The target was a bacterial mRNA interferase of the RelE/StbE family, the toxin of a type II toxin-antitoxin system. Its binding site spanned a strand and neighbouring helices, where hydrophobic side chains lay among several lysines.

Target sequence: MAYQVKFEEKAKADFAKLDNSVKIKILKYLKKIEERDDPRTLGEELAENLAGYWRYRVGDFRLIAEIQDDVFVVLMLVIDKRATVYKIAAKRLAK

The starting design was a helical minibinder of 64 residues: DVEDEIEFYEENREELIEAAKGMPEKDRVIAKKGEEAGARGDRREAAELFLQLATAEALVRSDS

The two are predicted to dock like this:
Amino acid sequence: MAYQVKFEEKAKADFAKLDNSVKIKILKYLKKIEERDDPRTLGEELAENLAGYWRYRVGDFRLIAEIQDDVFVVLMLVIDKRATVYKIAAKRLAK
Amino acid sequence: DVEDEIEFYEENREELIEAAKGMPEKDRVIAKKGEEAGARGDRREAAELFLQLATAEALVRSDS
Repeated sequence: MAYQVKFEEKAKADFAKLDNSVKIKILKYLKKIEERDDPRTLGEELAENLAGYWRYRVGDFRLIAEIQDDVFVVLMLVIDKRATVYKIAAKRLAK
Repeated sequence: DVEDEIEFYEENREELIEAAKGMPEKDRVIAKKGEEAGARGDRREAAELFLQLATAEALVRSDS
């Protein structure tokens, strides 16, 4: 049984503002994540102030997620360009 | 890229039409409009509407 990708509210807004070509690339990538028994076979684990979160790369964009094994969900938290995504993720997620 | 949008529509339209049956009314309307555009040969309009539908499908399953 594969994980299901879901979006946190701010990530929904992040996704909605994207150009159509970027949306398509991301949607195709999310299908790849959902096809895996283990969503950690794609992407990489973040470190430091974002330790425990997962990052996926789609062109110039990054998807920051929380993998919730107890409910088999990959929860998208931040979607932005690589140049700004970590600043936004730190503001939204790090404590 | 218009070509990527049309390819996405052509590859996913049947799956998205079926998924739309379980979605809110606003999204079922999008699916109907997309099917109507496709039936009259307006592939660009159909592709745009089906991308809206795919976006809604991805986001709807996140609602409580």

The binder's first helix lay against the target's Asn20, Ile24, Lys28 and Lys31, while its third ran from Asn20 past Phe15 to the strand bearing Gln4 and Phe7. All structures and effects on binding described here were computed, and none was measured in a laboratory.

The first candidate carried D4P, at a first-helix aspartate that only grazed the target's Ile24. Computed binding was essentially unchanged, and the starting design remained the current lead. Proline made the same faint contact, suggesting that this position contributed little.

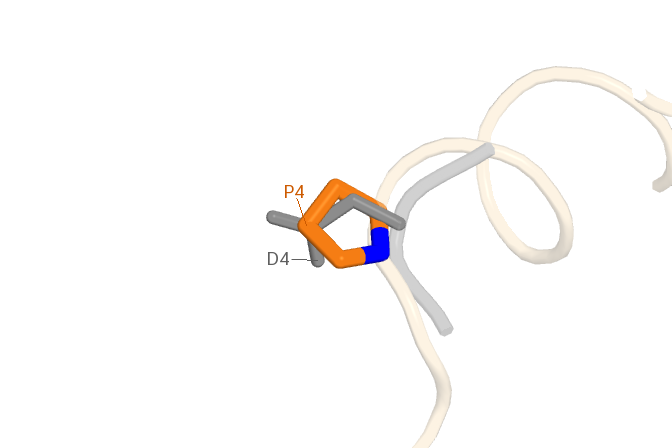
D4P is shown with the old side chain in gray and the new in orange; target residues, blue in other close-ups, are too distant to be drawn. Each close-up shows one of several predicted models, with close polar atoms joined by dashes; the description keeps to bonds found in a majority of the models.

E5D/E48D/L51A shortened two glutamates that hydrogen-bonded to the target's Asn20 and a leucine that rested on Asn20 and Ile24. The predicted loss was large. The binder could no longer be placed reliably, perhaps because the shorter side chains fell short of this patch.

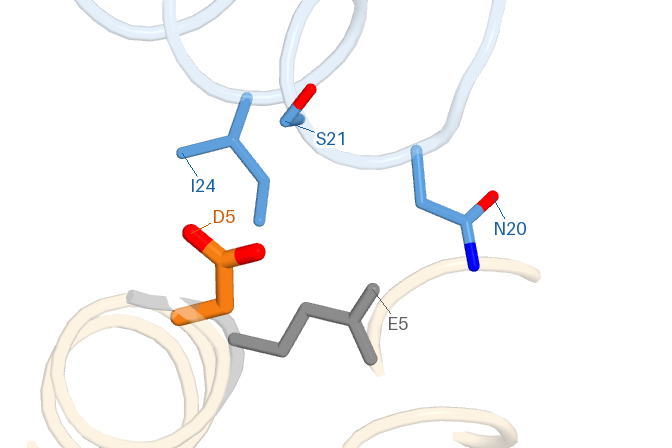
E5D is overlaid on the earlier pose beside target Asn20, Ser21 and Ile24.

R61Y replaced a third-helix arginine that lay against the target's Gln4 and formed a salt bridge with Glu34. Computed binding went down sharply, and no dependable pose emerged. Tyrosine carries no positive charge, so losing the salt bridge was a likely cause.

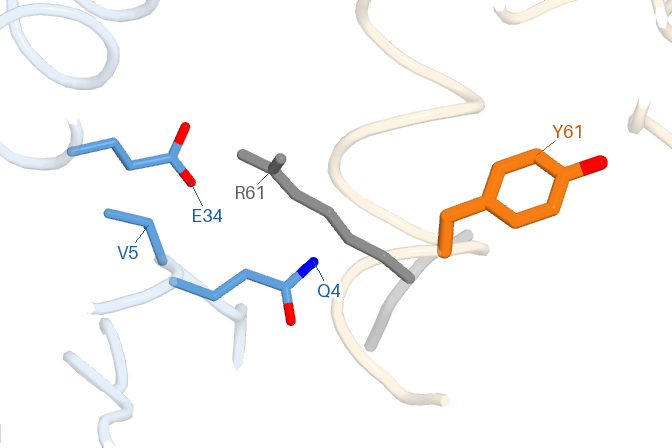
R61Y appears with target Gln4, Val5 and Glu34.

In F8I/E48D/A54Y, the original phenylalanine covered the target's Ile24 and Lys28, the glutamate bonded to Asn20, and the alanine brushed Leu27. A large predicted loss followed. With the binding mode uncertain, contacts could not show which mutation was responsible.

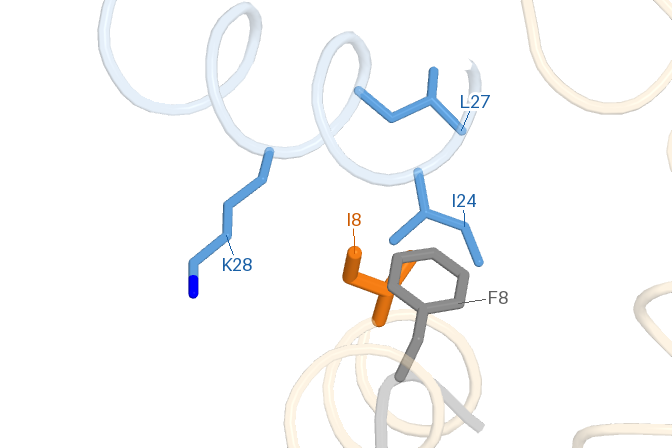
F8I is drawn beside target Ile24, Leu27 and Lys28.

A58L enlarged a third-helix alanine that scarcely reached the target's Phe7 and Leu27. Computed binding went up greatly, and this candidate became the current lead. Leu58 nestled against target Phe7 and Leu30, probably filling hydrophobic space that a methyl group had left open. Elsewhere, the binder's Phe8 gained contact with Leu27, while its Leu59 left Phe7.

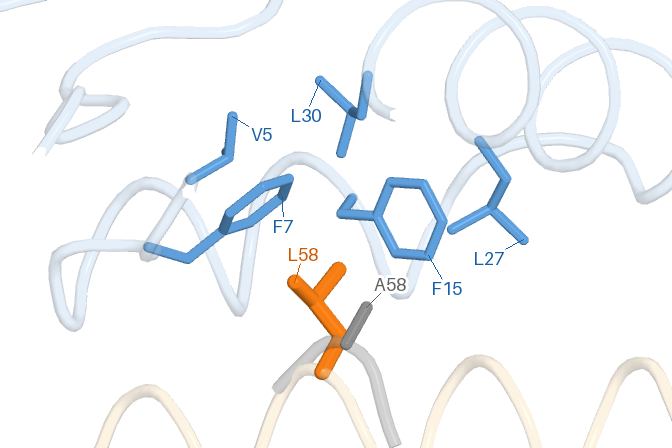
A58L sits among target Val5, Phe7, Phe15, Leu27 and Leu30.

D4Y/L59E/R61T altered the aspartate near the target's Ile24, the leucine against Lys12, and the arginine that engaged Gln4, Glu34 and now the Val5 backbone. The result was a large predicted loss, with no convincing placement of the binder. Removing Arg61 may have sufficed, given R61Y, although the other mutations could have contributed.

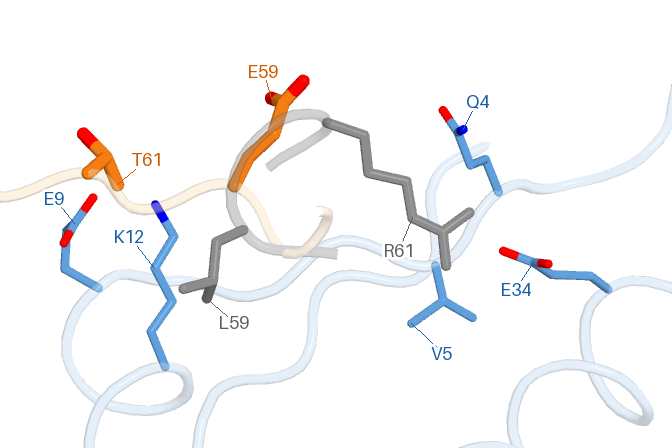
R61T and L59E are overlaid on the earlier pose near target Gln4, Val5, Lys12 and Glu34.

F8L/L58I/D63S changed the ring lying on the target's Ile24, Leu27 and Lys28, the leucine on Phe7 and Leu30, and an aspartate paired with Lys12 close to the like-charged Glu9. Computed binding fell steeply. Leu8 missed target Lys28, Ile58 exchanged Leu30 for Leu27, and Ser63 lost the salt bridge. The binder's Glu48 and Ser62 also lost contacts, so several small defects may have added up.

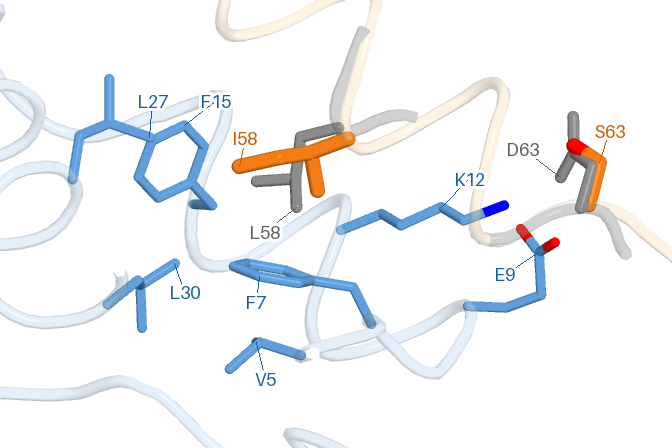
L58I and D63S appear with target Phe7, Glu9, Lys12, Leu27 and Leu30.

E11A/R13K/T55I changed two first-helix residues without lasting target contacts and a threonine resting on the target's Phe15. This brought a predicted gain, and all three mutations entered the current lead. Ile55 stayed on Phe15, while the binder's Glu48 lost its hydrogen bond to Asn20. The contacts did not explain the gain; isoleucine's hydrophobicity or alanine's preference for helices might have helped.

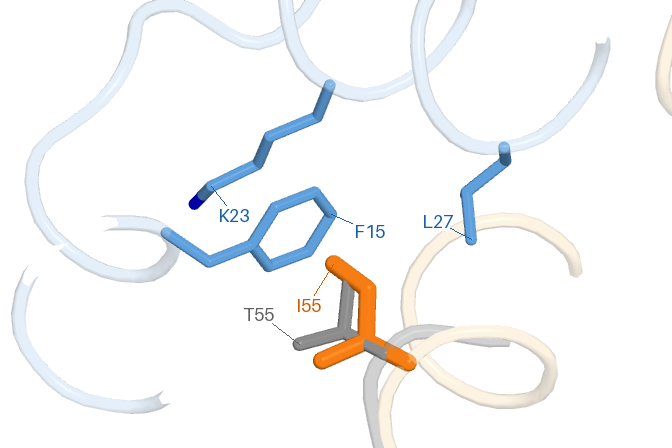
T55I is shown near target Phe15, Lys23 and Leu27.

I55R put a charged side chain in place of that isoleucine on the target's Phe15. Computed binding went far down, leaving no reliable pose. A site that accepted compact threonine and isoleucine probably had difficulty housing a long cation near target Lys23.

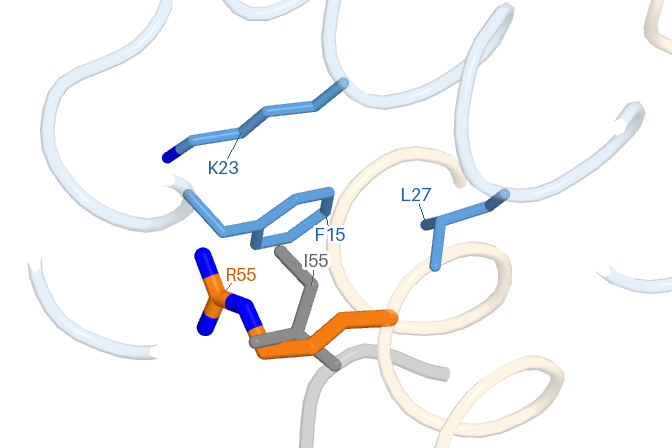
I55R is shown near target Phe15, Lys23 and Leu27.

N12R/E15F/D63L replaced three polar binder residues: Asn12 hydrogen-bonded to the target's Lys31, Glu15 formed a salt bridge with the same lysine, and Asp63 paired with Lys12. The candidate suffered a large predicted loss. Arg12 merely skimmed target Lys28 and Lys31, the new phenylalanine found no steady partner, and Leu63 hardly met Lys12. Leaving these lysines unpaired, while adding positive charge nearby, was the likely cost.

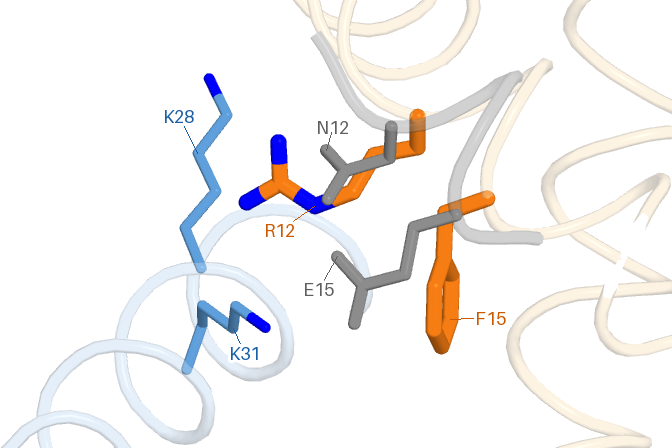
N12R and E15F are drawn with target Lys28 and Lys31.

E7Y/L59W/S62Y introduced aromatics at a glutamate paired with the target's Lys28, the leucine on Lys12, and a serine that touched Lys6 and Phe7 and hydrogen-bonded to the Phe7 backbone. Computed binding dropped markedly. Trp59 spread across target Phe7, Lys12 and Phe15, but the salt bridge and backbone bond vanished, and the binder's Phe8 and Arg61 lost packing. The added surface apparently could not compensate.

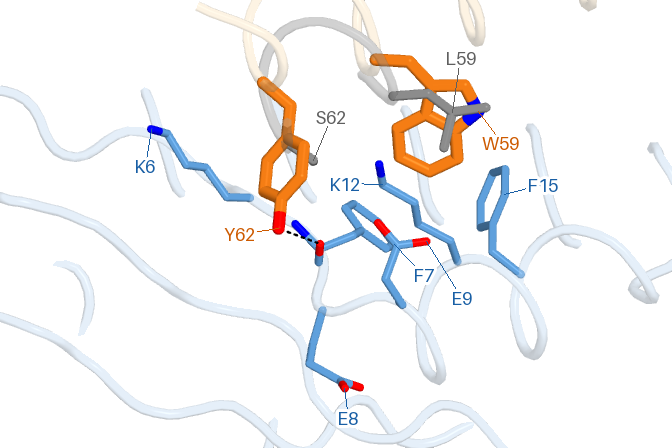
S62Y and L59W appear beside target Lys6, Phe7, Lys12 and Phe15.

I55T/L59F/S64Q restored threonine at the target's Phe15, replaced the leucine on Lys12, and lengthened a terminal serine that grazed Lys6. Computed binding went up, making this the current lead. Phe59 reached both Lys12 and Phe15, Thr55 kept Phe15, and Gln64 made a backbone hydrogen bond with Lys6. The binder's Glu5, Glu48 and Leu51 gained interactions around target Asn20 and Lys23, while contacts with Lys28 and the Val5 backbone lapsed. Aromatic packing plausibly helped, but no mutation was tested alone.

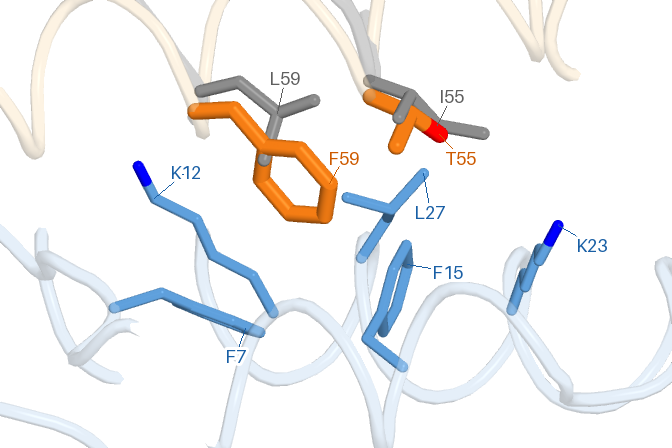
L59F and I55T sit near target Phe7, Lys12, Phe15 and Lys23.

E15D shortened a glutamate that by now only brushed the target's Lys31. Predicted binding held about level, and the current lead was kept. Asp15 had no persistent contact, but there had seemingly been little to lose.

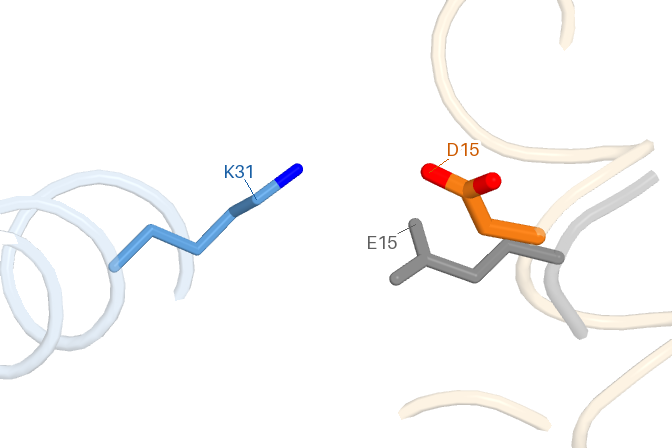
E15D is drawn with target Lys31.

S62W/D63Y/Q64D rebuilt the binder's end, where serine bonded to the target's Phe7 backbone, aspartate paired with Lys12, and glutamine bonded to Lys6. A heavy predicted loss resulted. Trp62 touched target Lys6, Phe7, Glu8, Lys12 and Leu75, but Tyr63 and Asp64 disengaged. Broad packing appeared to be a poor substitute for the lost polar bonds.

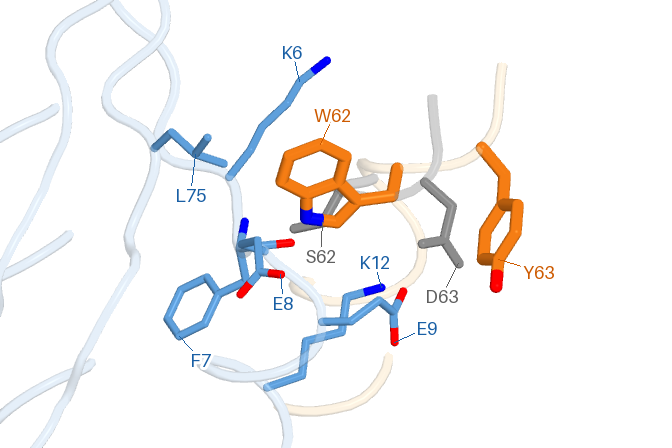
S62W and D63Y appear with target Lys6, Phe7, Glu8, Lys12 and Leu75.

A54W/L58Y/F59Q changed the alanine just touching the target's Leu27, the leucine on Phe7 and Leu30, and the ring on Lys12 and Phe15. Computed binding went down a long way. Trp54 lay on Leu27 and Tyr58 added Val5 and Leu27, but Gln59 lost Phe15, and the binder's Arg61 and Ser62 lost packing along the strand. Crowding or the missing ring at position 59 could have been responsible.

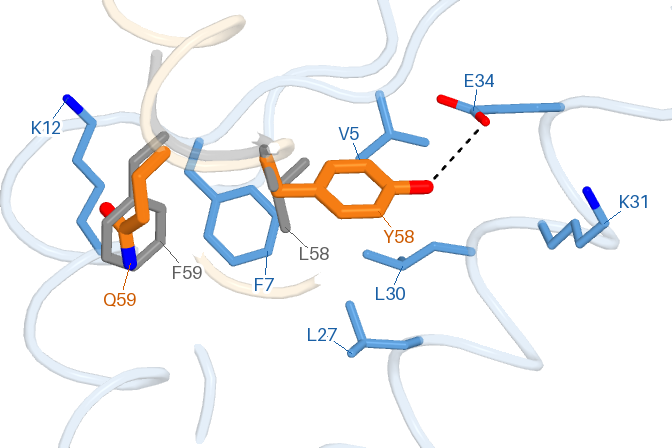
L58Y and F59Q sit among target Val5, Phe7, Lys12, Leu27 and Leu30.

S62D changed only the serine that fitted against the target's Lys6 and Phe7 and bonded to the latter's backbone. The predicted loss was large. Asp62 kept that bond and even formed a salt bridge with target Lys12, but no longer packed against the strand. That loss, or the cost of placing a charge near target Glu8 and Glu9, may have outweighed the new pairing.

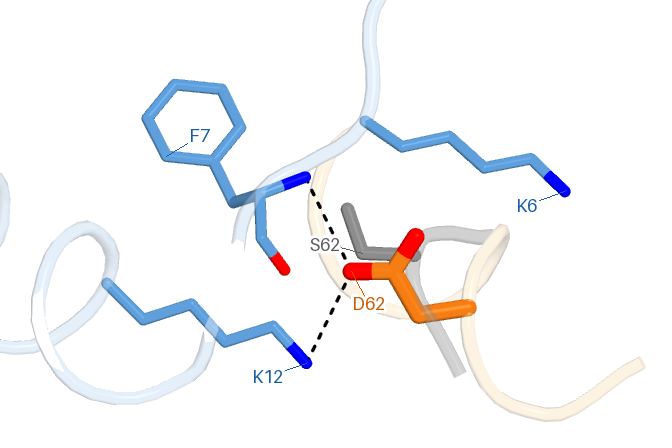
S62D is shown beside target Lys6, Phe7 and Lys12.

The best design overall came from the I55T/L59F/S64Q candidate. It differed from the start by E11A/R13K/A58L/L59F/S64Q, with a large predicted gain and a confidently modelled interface.

Final sequence: DVEDEIEFYEANKEELIEAAKGMPEKDRVIAKKGEEAGARGDRREAAELFLQLATAELFVRSDQ

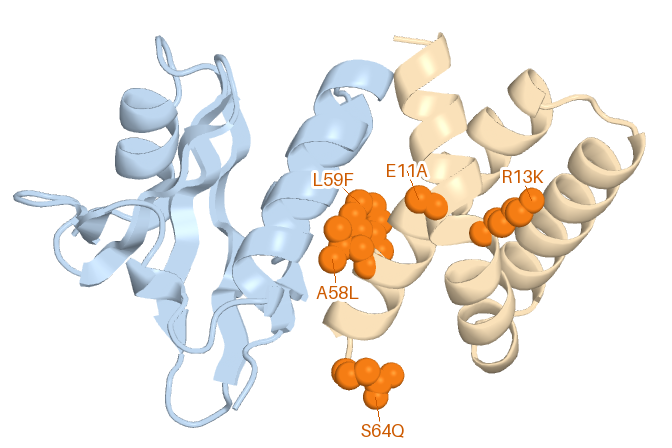
The final complex shows the target in pale blue and the binder in pale orange, with side chains that differ from the start as orange spheres.

The predictions favored a closely fitted hydrophobic center with polar partners around it. Leucine at binder position 58, against the target's Phe7 and Leu30, gave the clearest gain. The preferred design surrounded it with Phe59 and a compact, uncharged residue 55 on target Phe15, and with Phe8 and Leu51 on target Ile24. Along the strand, single mutations supported Arg61, paired with target Glu34, and a small, neutral Ser62 at the Phe7 backbone. Combined mutations suggested, less firmly, keeping the binder's Glu5 and Glu48 at target Asn20, Asn12 at Lys31, and Asp63 at Lys12. The predictions disfavored arginine at position 55, aspartate at 62, and candidates that added bulk at the expense of hydrogen bonds and salt bridges, even when the larger side chain touched more of the target.